Side chains at the interface of a minibinder with YbaZ

Our target is YbaZ, an O(6)-alkylguanine repair protein from Nevskiaceae. The site combines a helical surface carrying exposed arginines with a neighbouring stretch of loop.

Here is the target sequence: MTRVPSKPITAADAYPLIFAVIRRIPRGKVASYAQIAYAAGLPGRARMVGRALADAGGAGPKLPWHRVINAQGRIALPRSSEAYVEQKSRLIAEGVLFEGDRVSFTRYGWKRGSAPVLD

And here is the starting design, an 80-residue minibinder: QSLLEEFEDFVEEYLERYQDDEAAFPLYALIRKMKRRESAGASELELLDALEREARYFPPRVRRSIERFVRRQRRRLRSQ

On the target, the helical part includes Tyr33 and residues from Ala46 to Asp55, while the loop part runs from Asn70 to Ser80. The binder's first helix faces target Arg47 and Arg51, its second spans both parts of the site, and its third reaches the loop.

All structures and binding outcomes here are computed, and none is measured. We compare each variant with the reference, meaning the best design so far.

We begin with E22D, and the predicted call is that it enhances binding. In the binder's second helix, Glu22 rests against target Asn70, and aspartate keeps that contact and the negative charge. Nearby, binder Pro26 picks up target Pro78, while binder Arg32 loses a hydrogen bond to the backbone of target Ala54. The shorter side chain may let the helix settle more comfortably against the loop. This variant becomes the reference.

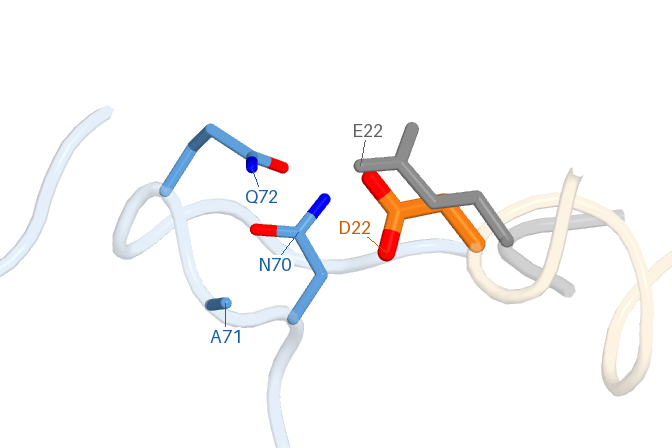
E22D beside target Asn70, Ala71 and Gln72, with the old side chain in gray, the new one in orange and target residues in blue. These views use one predicted model apiece and draw its polar contacts as dashes; the text goes by what most predictions agree on, which may be fewer bonds.

The binder bearing P26Q is predicted to fall far below the reference. Pro26, in the second helix, lies against target Ala76 and Pro78, and with glutamine there the binder cannot be placed reliably. Proline's compact ring probably suits this nonpolar patch better than a flexible polar chain, and it may also shape the helix. We keep proline.

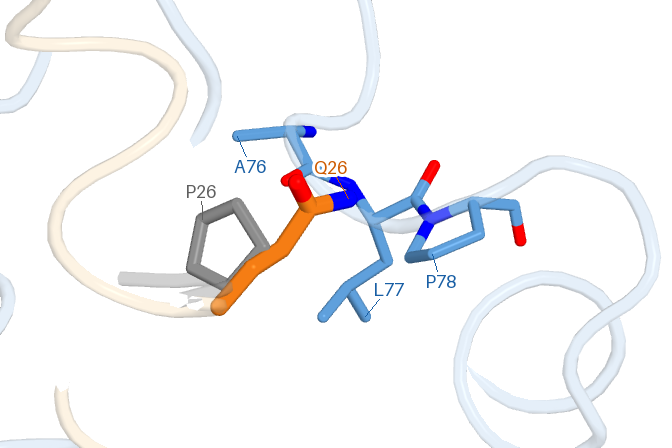
P26Q with target Ala76, Leu77 and Pro78.

We assess R32N, and the binder is predicted to outperform the reference. Arg32, further along the second helix, currently leans on target Gly57. Asparagine instead hydrogen bonds to target Asp55 and the backbone of target Ala54. A short amide can both donate and accept hydrogen bonds, and it seems to have a suitable reach for these partners. We carry Asn32 forward.

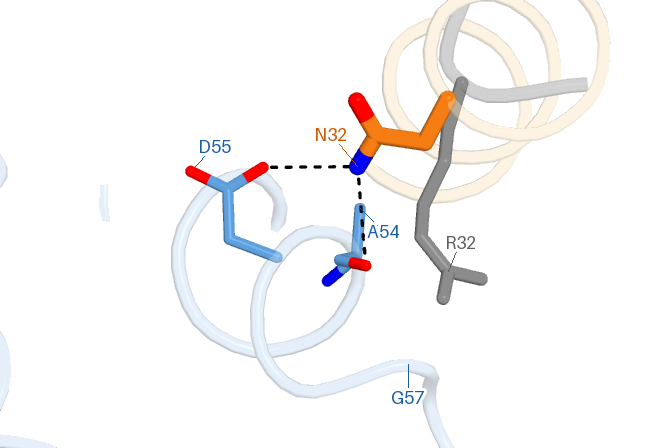
R32N near target Ala54, Asp55 and Gly57.

Now we look at A24L, where the prediction is greatly reduced binding. Ala24 sits in the second helix with its methyl group against target Arg47. The leucine variant yields no dependable model of the complex. A likely reading is that this space is too tight for a larger, branched side chain, so alanine stays.

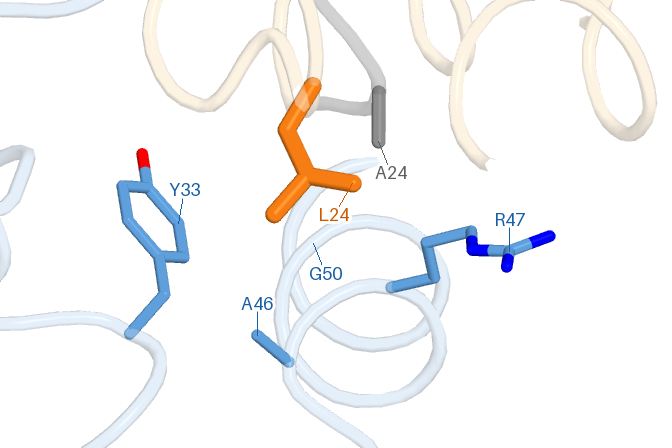
A24L among target Tyr33, Ala46, Arg47 and Gly50.

The binder bearing F25K is expected to underperform the reference by a wide margin. From the second helix, Phe25 nestles among target Tyr33, Gly50, Leu53, Ala54 and Leu77, bridging the helical surface and the loop. With lysine, no convincing bound arrangement emerges. Burying a charge in this largely nonpolar pocket would presumably be costly, and we retain phenylalanine.

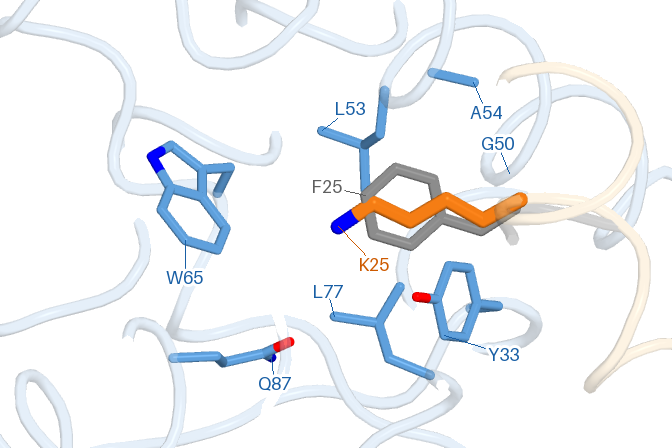
F25K with target residues including Tyr33, Gly50, Leu53, Ala54 and Leu77.

When we assess L15D, the binder is computed to do far worse than the reference. Leu15, in the first helix, lies along target Arg47 and hydrogen bonds to it through its own backbone. Aspartate might seem a natural partner for arginine, yet it leaves the binder's placement uncertain. Arginine also has a hydrocarbon stem, and leucine's fit against it may matter more than an added charge. Leucine remains.

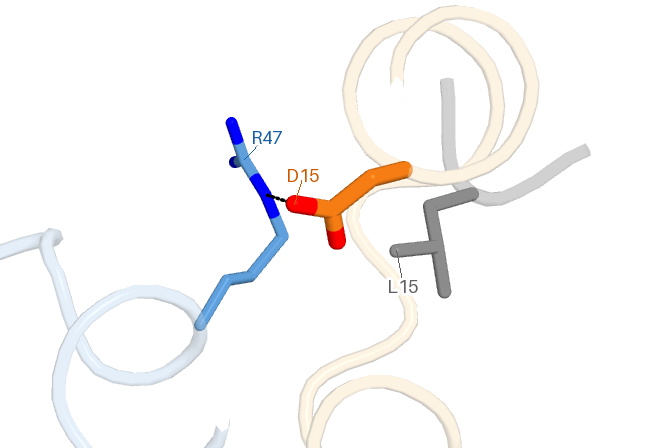
L15D beside target Arg47.

Turning to Y28N, the predicted call is weaker binding. Tyr28 of the second helix rests on target Arg51, and asparagine still touches that residue, so the contacts alone do not explain the drop. Perhaps a broad aromatic ring covers the arginine better than a small amide does. The reference keeps tyrosine.

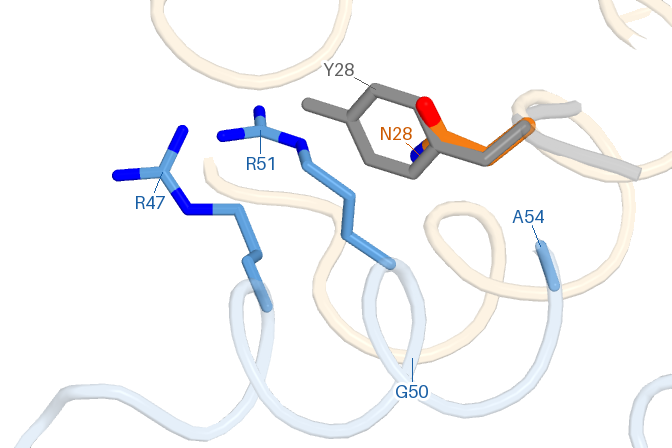
Y28N with target Arg47, Gly50, Arg51 and Ala54.

The binder bearing F25M is predicted to underperform the reference. Methionine still reaches target Tyr33, Gly50 and Leu77, but gives up the contacts that phenylalanine makes with Leu53 and Ala54. It is suitably nonpolar, yet its slender chain apparently fills the pocket less completely than the ring. Phe25 stays.

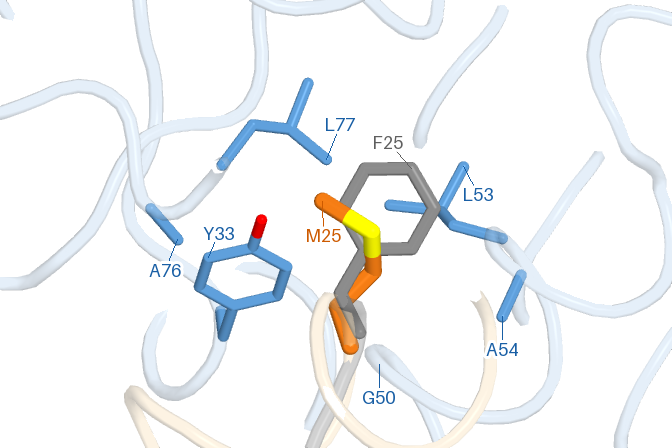
F25M among target Tyr33, Gly50, Leu53, Ala54 and Leu77.

We assess E16D, and the modelled binder outperforms the reference. Both glutamate and aspartate form a salt bridge from this first-helix position to target Arg47. With the shorter acid, that arginine also gains a salt bridge to binder Glu12 and contact with binder Tyr28. Aspartate may hold it where these neighbours can reach it too. Asp16 joins the reference.

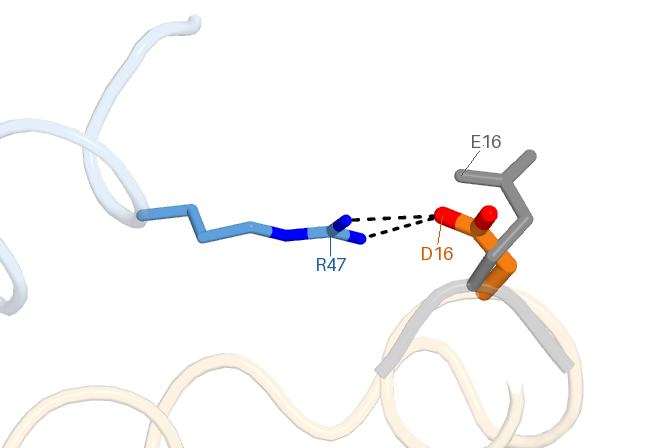
E16D next to target Arg47.

Next we look at Y57G, and the prediction is enhanced binding. Binder Tyr57, in the third helix, presses against target Pro78 and Ser80, whereas glycine only grazes the loop from Pro78 to Ser80. No new contact accounts for the gain. Possibly the ring crowds the loop, or glycine lets the end of the helix adjust. We carry this change forward.

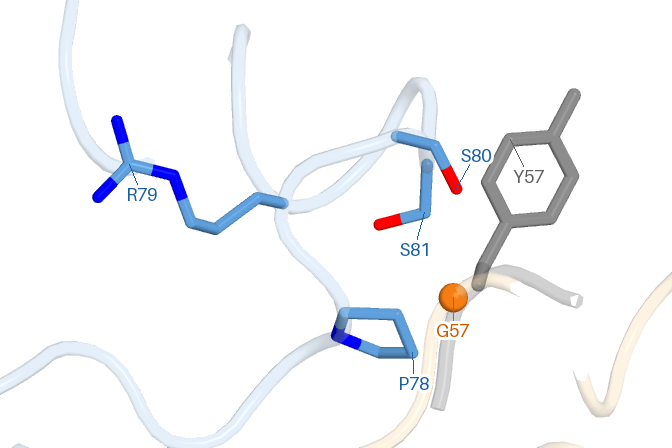
Y57G by target Pro78, Arg79, Ser80 and Ser81.

The binder bearing A29V is predicted to perform much like the reference. Ala29, in the second helix, scarcely reaches target Ala54, and valine makes fuller contact with it. There appears to be room for the extra nonpolar bulk but little reward, so we stay with alanine.

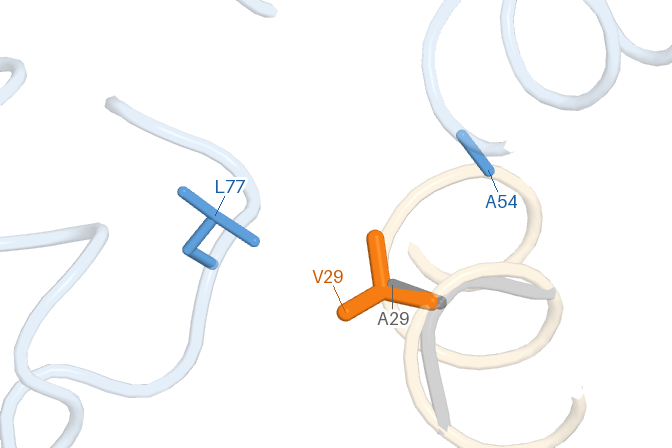
A29V near target Ala54 and Leu77.

On assessing D21Y, we find the binder is predicted to underperform the reference. Asp21, early in the second helix, now sits against target Ala46, while tyrosine lies on Arg47 instead. That arginine gains hydrogen bonds with binder Tyr28 and the backbone of binder Glu12, but loses the one with the backbone of binder Leu15. The ring may push it out of a better arrangement, and losing a nearby negative charge could also hurt. We keep aspartate.

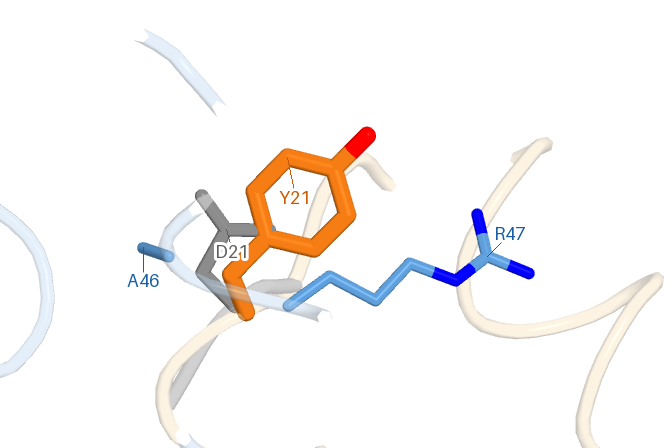
D21Y with target Ala46 and Arg47.

For L15E, the predicted call is sharply reduced binding. Glutamate preserves leucine's contact and backbone hydrogen bond with target Arg47, and even adds a salt bridge. However, the arginine loses its salt bridge to binder Glu12 and its contact with binder Tyr28. As with aspartate, an acid seems a poor substitute for leucine's nonpolar shape, and the reference stands.

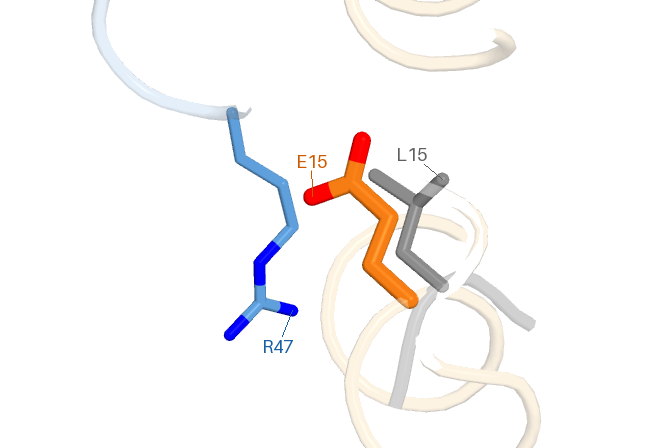
L15E alongside target Arg47.

The binder bearing L15Y is computed to trail the reference by a long way. Tyrosine still lies against target Arg47, but the backbone hydrogen bond is gone. Since glutamate keeps that bond and also fares badly, the position probably needs leucine's size and nonpolar character together. Leu15 is retained.

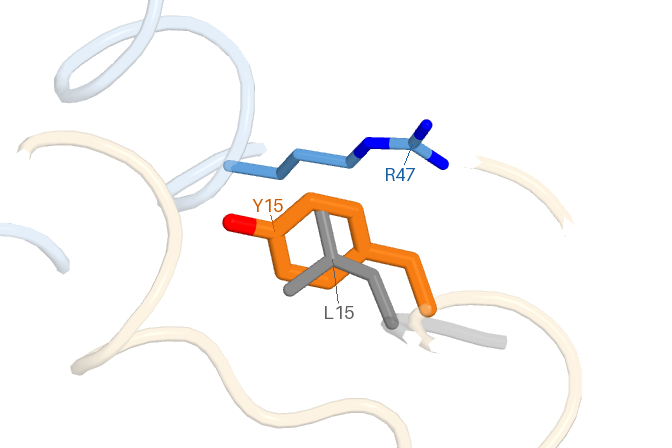
L15Y and target Arg47.

We assess G57W, and the binder is expected to underperform the reference. Where glycine hardly meets the loop, tryptophan restores contact with target Pro78 and Ser80, while binder Asp21 loses touch with target Ala46. Both aromatic residues tried here rank below glycine, suggesting that bulk at this edge disturbs how the binder sits. Glycine stays.

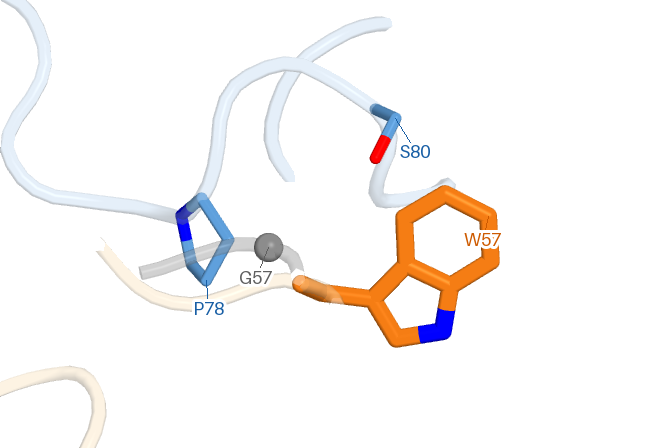
G57W beside target Pro78 and Ser80.

We look at F25V, and the prediction is much weaker binding. Phenylalanine spans the pocket between target Tyr33, Leu53 and Leu77, but with valine the binder has no trustworthy position on the target. Valine is nonpolar, yet probably too short to fill that space. We keep Phe25.

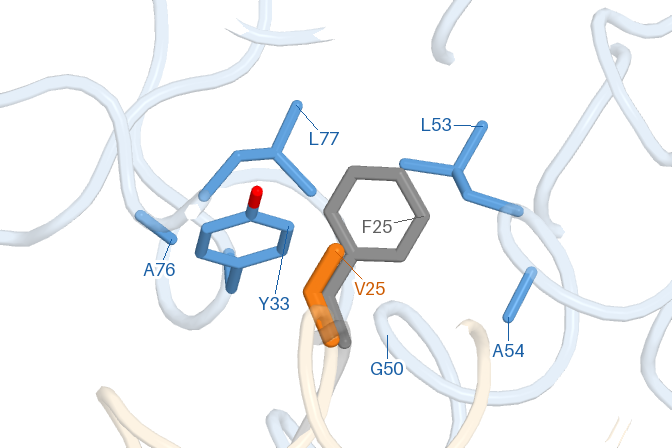
F25V among target Tyr33, Gly50, Leu53, Ala54 and Leu77.

The best design in the series carries E16D/E22D/R32N/Y57G. It is predicted to bind far better than the start, and its interface is modelled with confidence.

Here is its sequence: QSLLEEFEDFVEEYLDRYQDDDAAFPLYALINKMKRRESAGASELELLDALEREARGFPPRVRRSIERFVRRQRRRLRSQ

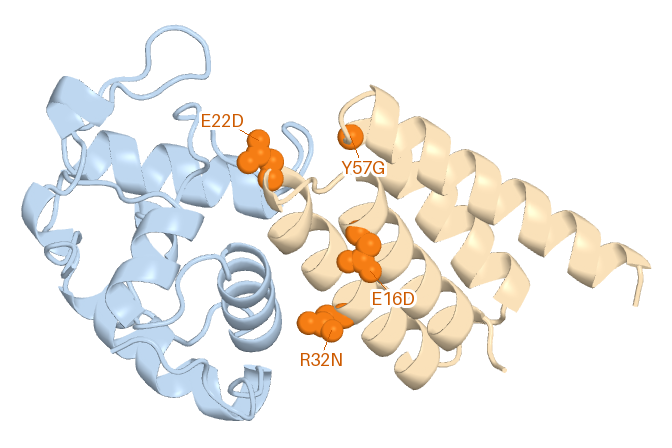
The whole final complex, with the target in pale blue, the binder in pale orange and side chains that differ from the start as orange spheres.

So what does this target want from a binder? The predictions favor phenylalanine at binder position 25 to fill the nonpolar pocket, with Pro26 beside it against the loop. They also favor surrounding target Arg47 with a close-fitting set of binder residues: Leu15 and a small Ala24 for packing, Glu12 and Asp16 for salt bridges, and Tyr28, whose ring also covers target Arg51.

Around that core, they favor short polar side chains on the binder, namely Asp21, Asp22 and Asn32, along with glycine at 57, while position 29 accepts alanine or valine. They argue against a charged or smaller residue at 25, an acid or tyrosine at 15, an amide at 26 or 28, and added bulk at 21, 24 or 57, even where the change offers a new contact.